# Designing a nanobody against a HigA2-like protein

The target is a HigA2-like helix-turn-helix domain-containing protein from Gammaproteobacteria.

Target sequence: MIEIEESSGNVYDDLGMDNAIDMSAKSELATKMNEVIKARRLTHVQASEIMGLSQATISGILRGDFRDVGEARMKECLSLLEHDIPDQ

Starting nanobody, numbered sequentially rather than by an antibody scheme: QVQLVESGGGLVQAGGSLRLSCAASGITLSSYWNGWYRQAPGKERELVAGIRSRSSRTYYADSVKGRFTISRDNAKNTVYLQMNSLKPEDTAVYYCAAIELSDNPSDYWGQGTQVTVSS

All structures and binding effects here are computed, and only experiments could confirm them.

## Trial 1

Problem: What does the CDR2 swap S53P do to the starting design?

Solution: It is predicted to strengthen binding and is kept. The nanobody goes from having no reliable placement to a defined one, with P53 grazing target E49. So slight a contact suggests that proline helps mainly by stiffening the loop.

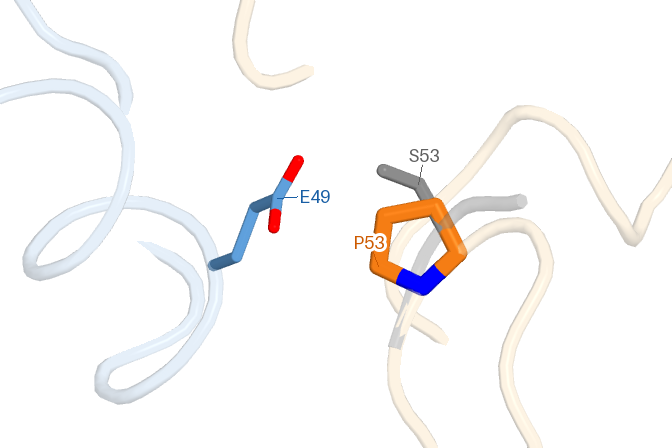
S53P beside target E49, with the old side chain gray, the new one orange and the target blue. Dashes in these pictures mark polar contacts in a single prediction; some don't hold up in repeat predictions, and the text doesn't count them.

## Trial 2

Problem: How does L101E, in CDR3, compare with the running best?

Solution: It comes out far behind in the prediction. Leucine rests against target E49, G52 and L53 and shares a backbone hydrogen bond with Q55. With glutamate, the binding mode becomes uncertain, plausibly because its negative charge repels E49.

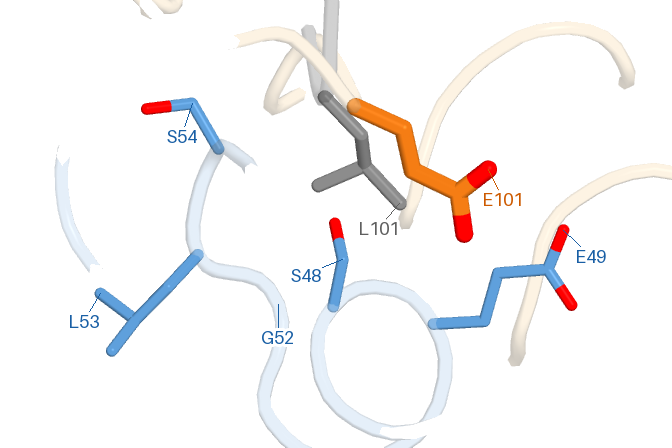
L101E overlaid on the earlier pose, with target S48, E49, G52, L53 and S54.

## Trial 3

Problem: What follows from R52H+Y59S, both in CDR2?

Solution: The variant is a much poorer predicted binder. R52 lies against target E49 and I50 and forms a salt bridge with D84, while Y59 hydrogen-bonds to target S79 and leans on L80 and H83. The shorter replacements yield no dependable complex, though their effects cannot be separated here.

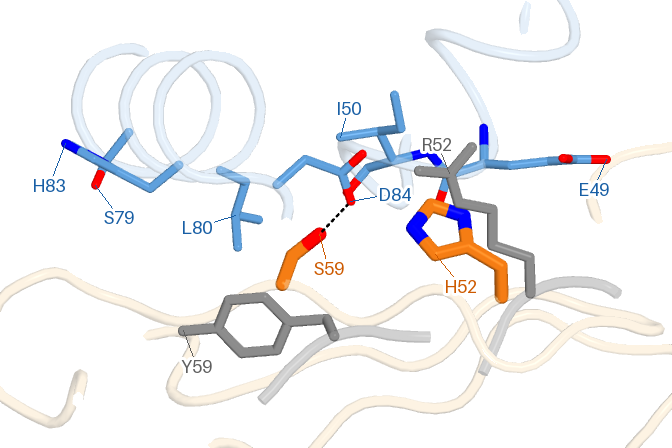
R52H+Y59S among target E49, I50, S79, L80, H83 and D84.

## Trial 4

Problem: What happens with R52N alone?

Solution: It is predicted to weaken binding greatly, leaving no convincing docked arrangement. Short, neutral asparagine cannot reproduce arginine's salt bridge to target D84 and probably covers less of E49 and I50.

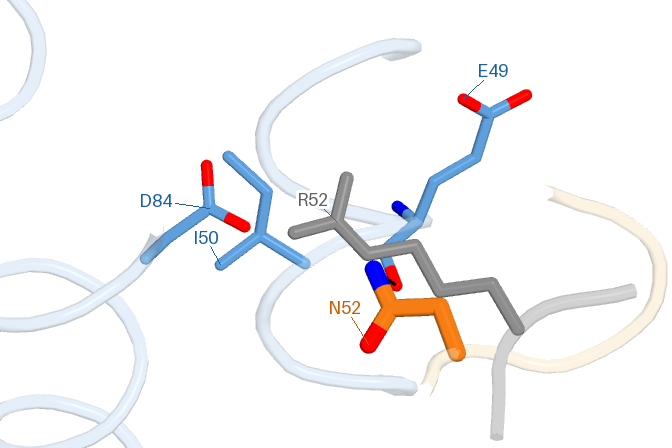
R52N with target E49, I50 and D84.

## Trial 5

Problem: Y59F removes a hydroxyl group from CDR2. What is the effect?

Solution: The modelled interface deteriorates sharply, and the nanobody's placement becomes unclear. Phenylalanine retains the ring that meets target L80 and H83 but cannot hydrogen-bond to S79, which suggests that the polar tip matters.

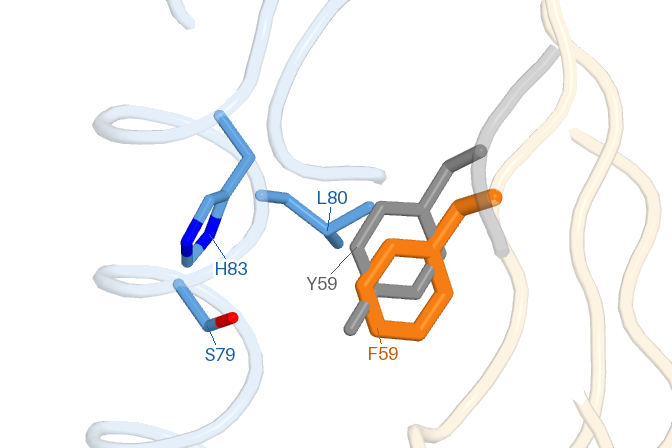
Y59F with target S79, L80 and H83.

## Trial 6

Problem: How does the CDR3 pair L101T+N104S fare?

Solution: It comes out ahead in the prediction and becomes the running best. T101 keeps leucine's packing partners and adds target S48, through both packing and a backbone hydrogen bond. The backbone bond with target Q55 passes to binder S102, while binder W33 loses its bond to target E49.

S104 only brushes target S54, where asparagine has no steady contact. A smaller residue at 101 may let the loop settle more favorably, but neither swap is tested alone.

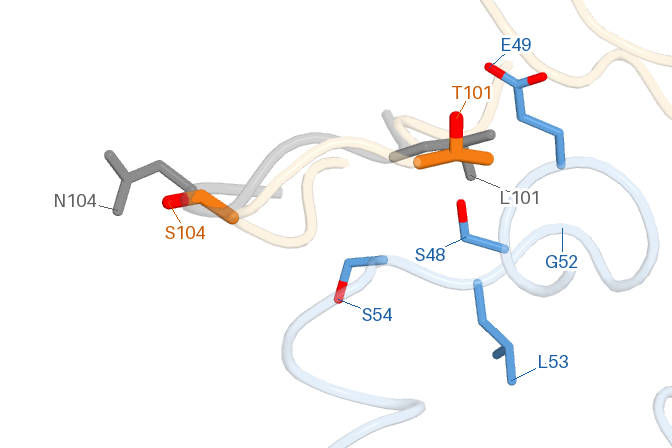
L101T+N104S near target S48, E49, G52, L53 and S54.

## Trial 7

Problem: What does E100S do in CDR3?

Solution: It gives a better predicted binder and is carried forward. Glutamate only skims target L53 and S54, whereas S100 forms a backbone-to-backbone hydrogen bond with S54. Binder T101 gains a backbone bond to target Q55 but stops packing against L53. Since the new bonds involve main chain, serine may help simply by making room.

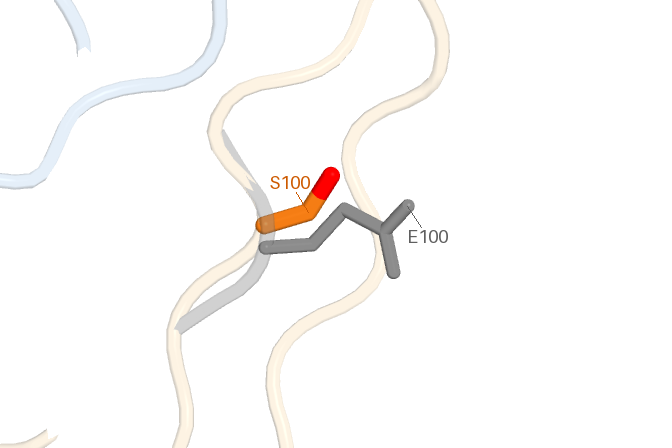
A close view of E100S, with no target residue near enough to draw.

## Trial 8

Problem: With CDR3 now altered, what does R52N do?

Solution: The variant is again expected to be a much weaker binder. Arginine's packing and salt bridge fade to glancing contacts with target E49, I50 and D84. Binder L47, S100 and T101 lose backbone hydrogen bonds, and binder R57 nears the like-charged target R40. A new bond from framework Y37 to target E76 apparently cannot compensate.

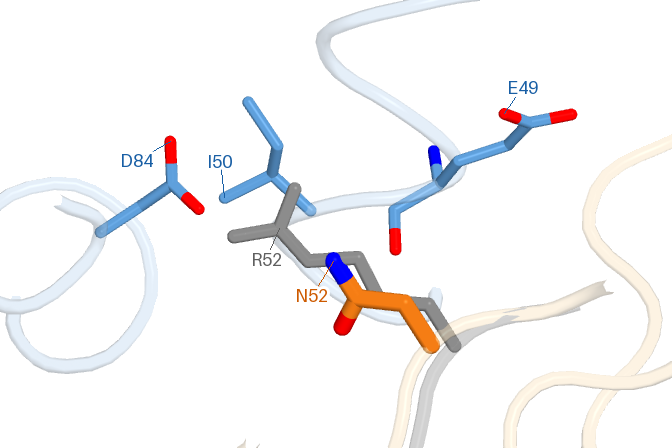
R52N beside target E49, I50 and D84.

## Trial 9

Problem: What results from R52N+S102G+P105K, spanning CDR2 and CDR3?

Solution: The combination comes out behind in the prediction. N52 again lacks the salt bridge to target D84, G102 gives up serine's backbone bond with target Q55, and K105, like proline, hardly reaches the target. The setback is smaller than with R52N alone, so the CDR3 swaps together may cushion it.

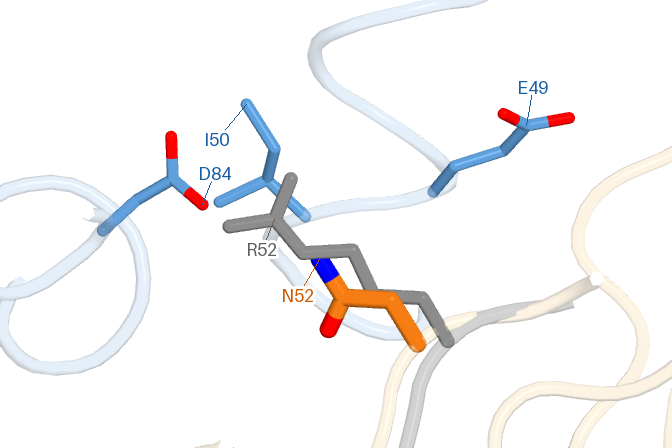
The R52N swap of this trial, with target E49, I50 and D84.

## Trial 10

Problem: How does Y59F+T101H, in CDR2 and CDR3, affect the design?

Solution: It is predicted to weaken binding severely, and no trustworthy complex emerges. F59 lacks the hydroxyl for target S79, and histidine may be too bulky for threonine's place against target S48 and E49. Y59F is already harmful alone in trial 5, so histidine's share is unknown.

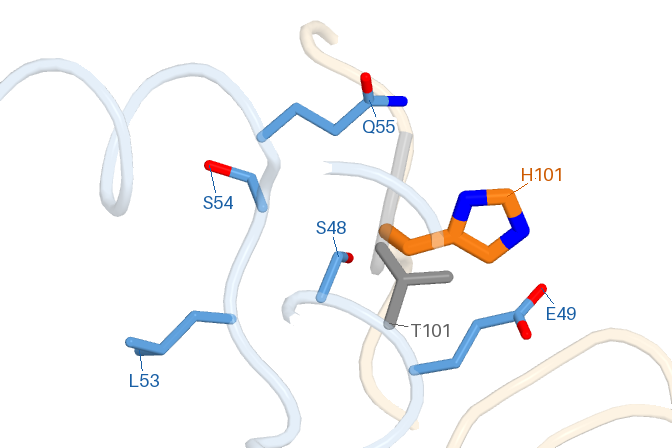
T101H with target S48, E49, L53, S54 and Q55.

## Trial 11

Problem: What does S102N change in CDR3?

Solution: The modelled interface deteriorates. Serine's backbone bond with target Q55 gives way to faint contact, and binder S100 and T101 lose their bonds to target S54 and Q55. The larger side chain may shift the loop, at a cost exceeding the new contacts of T101 with target L53 and D103 with target A56.

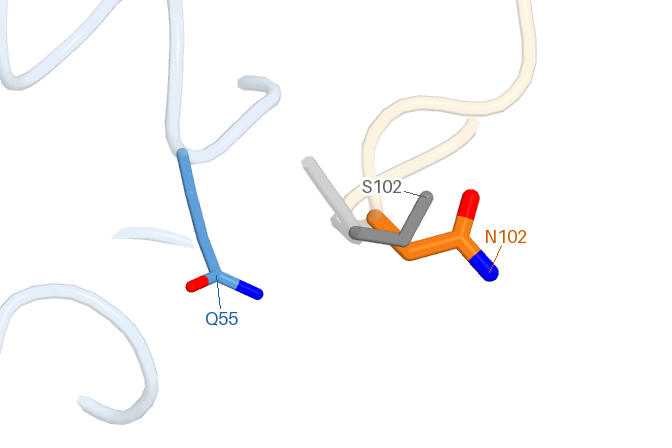
S102N next to target Q55.

## Trial 12

Problem: What happens when Y59Q puts an amide in CDR2?

Solution: The variant is a poorer predicted binder. Glutamine touches target L80 and hydrogen-bonds to its backbone, but loses tyrosine's contacts with S79 and H83. The penalty is milder than for Y59F in an earlier design, hinting that a long hydrogen-bonding side chain partly substitutes for tyrosine.

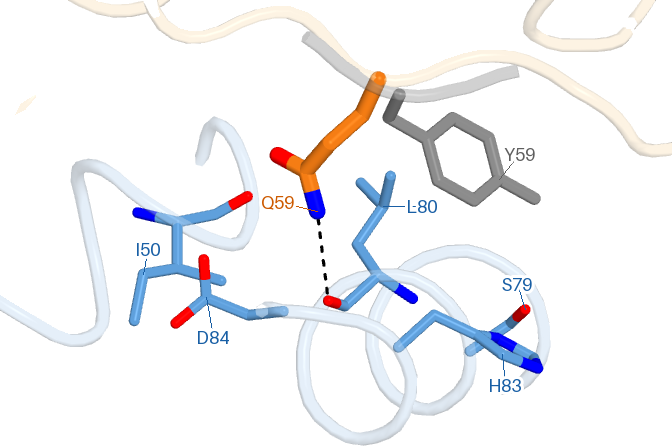
Y59Q among target I50, S79, L80, H83 and D84.

## Trial 13

Problem: How does W33N, in CDR1, fare?

Solution: It falls far behind in the prediction, with no settled binding mode. Tryptophan's broad ring lies against target G52 and L80. Glycine leaves backbone exposed and leucine is hydrophobic, a surface that small, polar asparagine probably cannot cover.

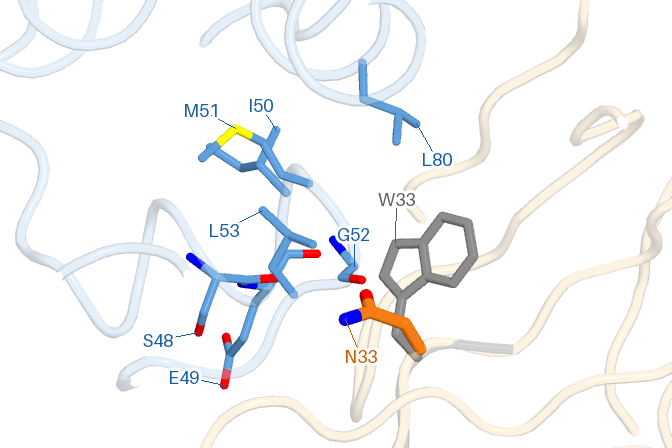
W33N overlaid on the earlier pose, with target S48 through L53 and L80.

## Trial 14

Problem: D103N removes a negative charge from CDR3. What follows?

Solution: Predicted binding is essentially unchanged, and the running best keeps D103. Both residues only graze target Q55 and A56, so the charge seems unimportant here.

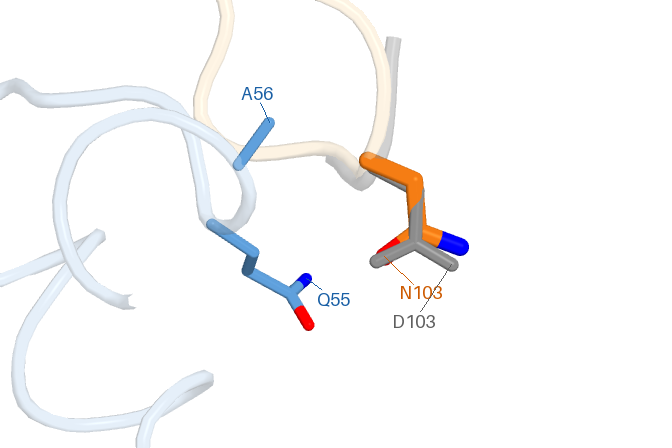
D103N near target Q55 and A56.

## Trial 15

Problem: What does P53K+R57G do in CDR2?

Solution: The variant is expected to be a far weaker binder. K53 rests against target E49, as proline now does. Glycine gives up arginine's salt bridges to target D84 and D87 and its bond to I85, making only a backbone bond to D87.

Binder R54 also loses its salt bridge to target E49, and binder L47 and S100 lose backbone bonds, though binder Y37 and T58 gain bonds. Lost charge pairing and a looser loop could both contribute.

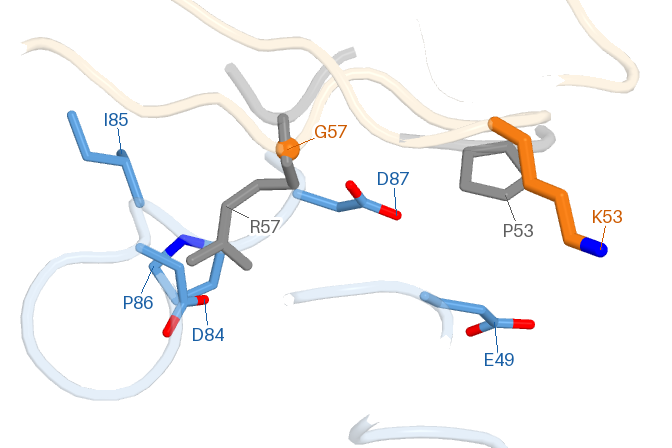
P53K+R57G with target E49, D84, I85, P86 and D87.

## Trial 16

Problem: What comes of R57K+I99L+S102T, across CDR2 and CDR3?

Solution: The modelled interface improves, making this the running best. K57 keeps the salt bridge to target D87 and the bond to I85 but releases D84. L99, like isoleucine, just brushes target G52 and R73, and T102 loses serine's backbone bond with target Q55.

These local contacts do not explain the gain, and no swap is isolated. The benefit may be indirect: binder W33 gains a bond to target I50's backbone and binder Y37 engages target E76, although binder L47 and T101 each lose a bond.

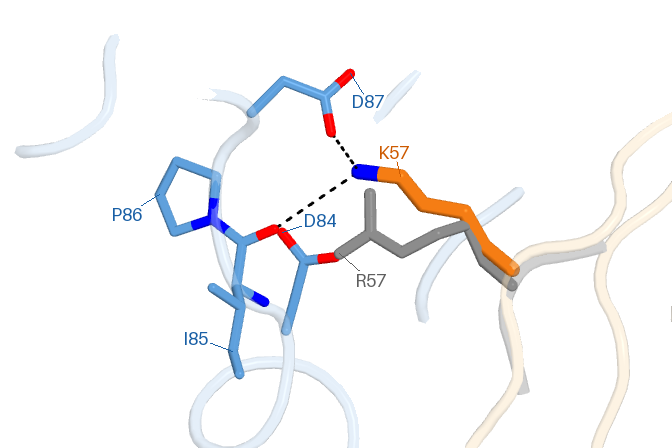
R57K beside target D84, I85, P86 and D87.

## Trial 17

Problem: How does the CDR3 pair T101P+T102S compare?

Solution: It is a much poorer predicted binder. Threonine's packing against target S48, E49 and G52 and its bond to Q55 give way to a backbone bond with S48. Binder W33 loses a bond to target E49, while position 102 stays marginal. Serine at 102 is tolerated in earlier designs, so suspicion falls on proline, which is rigid and lacks a backbone NH.

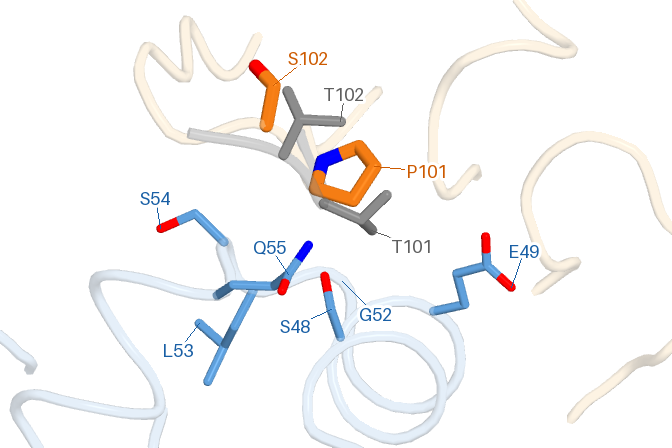
T101P+T102S with target S48, E49 and G52 through Q55.

## Trial 18

Problem: What is the effect of R52L+P53N in CDR2?

Solution: The pair is predicted to weaken binding drastically, and the nanobody has no reliable placement. Leucine cannot replace the salt bridge to target D84, and asparagine removes the proline ring that meets target E49. Either loss could be responsible.

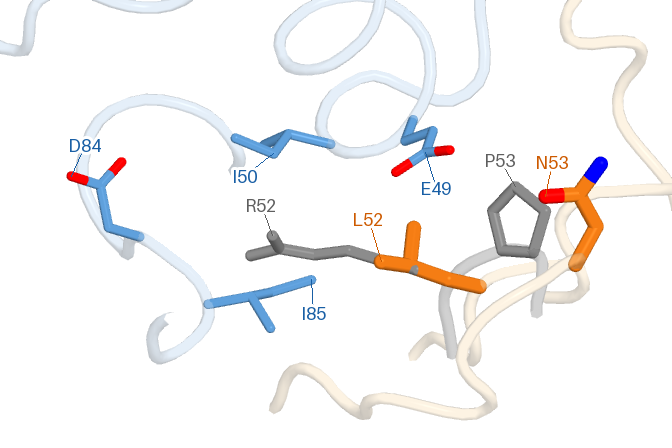
R52L+P53N near target E49, I50, D84 and I85.

## What this target wants

The best design overall comes from trial 16. It carries S53P+R57K+I99L+E100S+L101T+S102T+N104S and is a far better predicted binder than the start, with a confidently modelled interface.

Final sequence: QVQLVESGGGLVQAGGSLRLSCAASGITLSSYWNGWYRQAPGKERELVAGIRPRSSKTYYADSVKGRFTISRDNAKNTVYLQMNSLKPEDTAVYYCAALSTTDSPSDYWGQGTQVTVSS

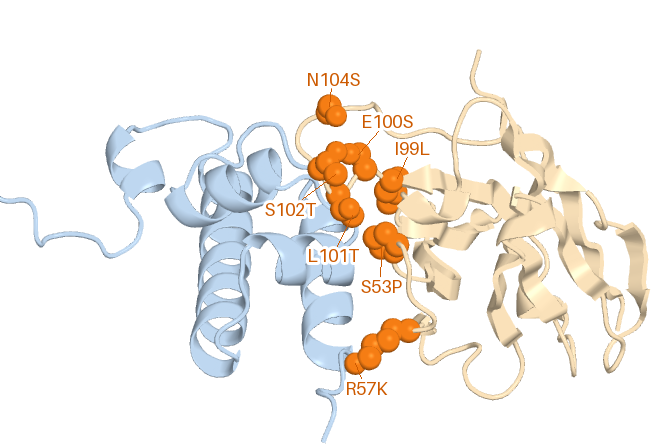
The final complex, with the target pale blue, the binder pale orange and side chains changed from the start as orange spheres.

The predictions favor a positively charged CDR2 facing the target's acidic residues: R52 for target D84, R54 for target E49 and lysine or arginine at 57 for target D87, with P53 probably steadying the loop. They also favor a broad aromatic W33 against target M51, G52 and L80, and Y59 with both ring and hydroxyl for target S79, L80 and H83. Framework Y37, L47 and D62 extend the interface across target E76, L80 and H83.

In CDR3, they favor small polar residues, serine at 100 and threonine at 101, which allow backbone hydrogen bonds with target S54 and Q55. They disfavor glutamate and probably proline at 101, asparagine at 102, removing CDR2's positive charges, and trimming W33 or Y59.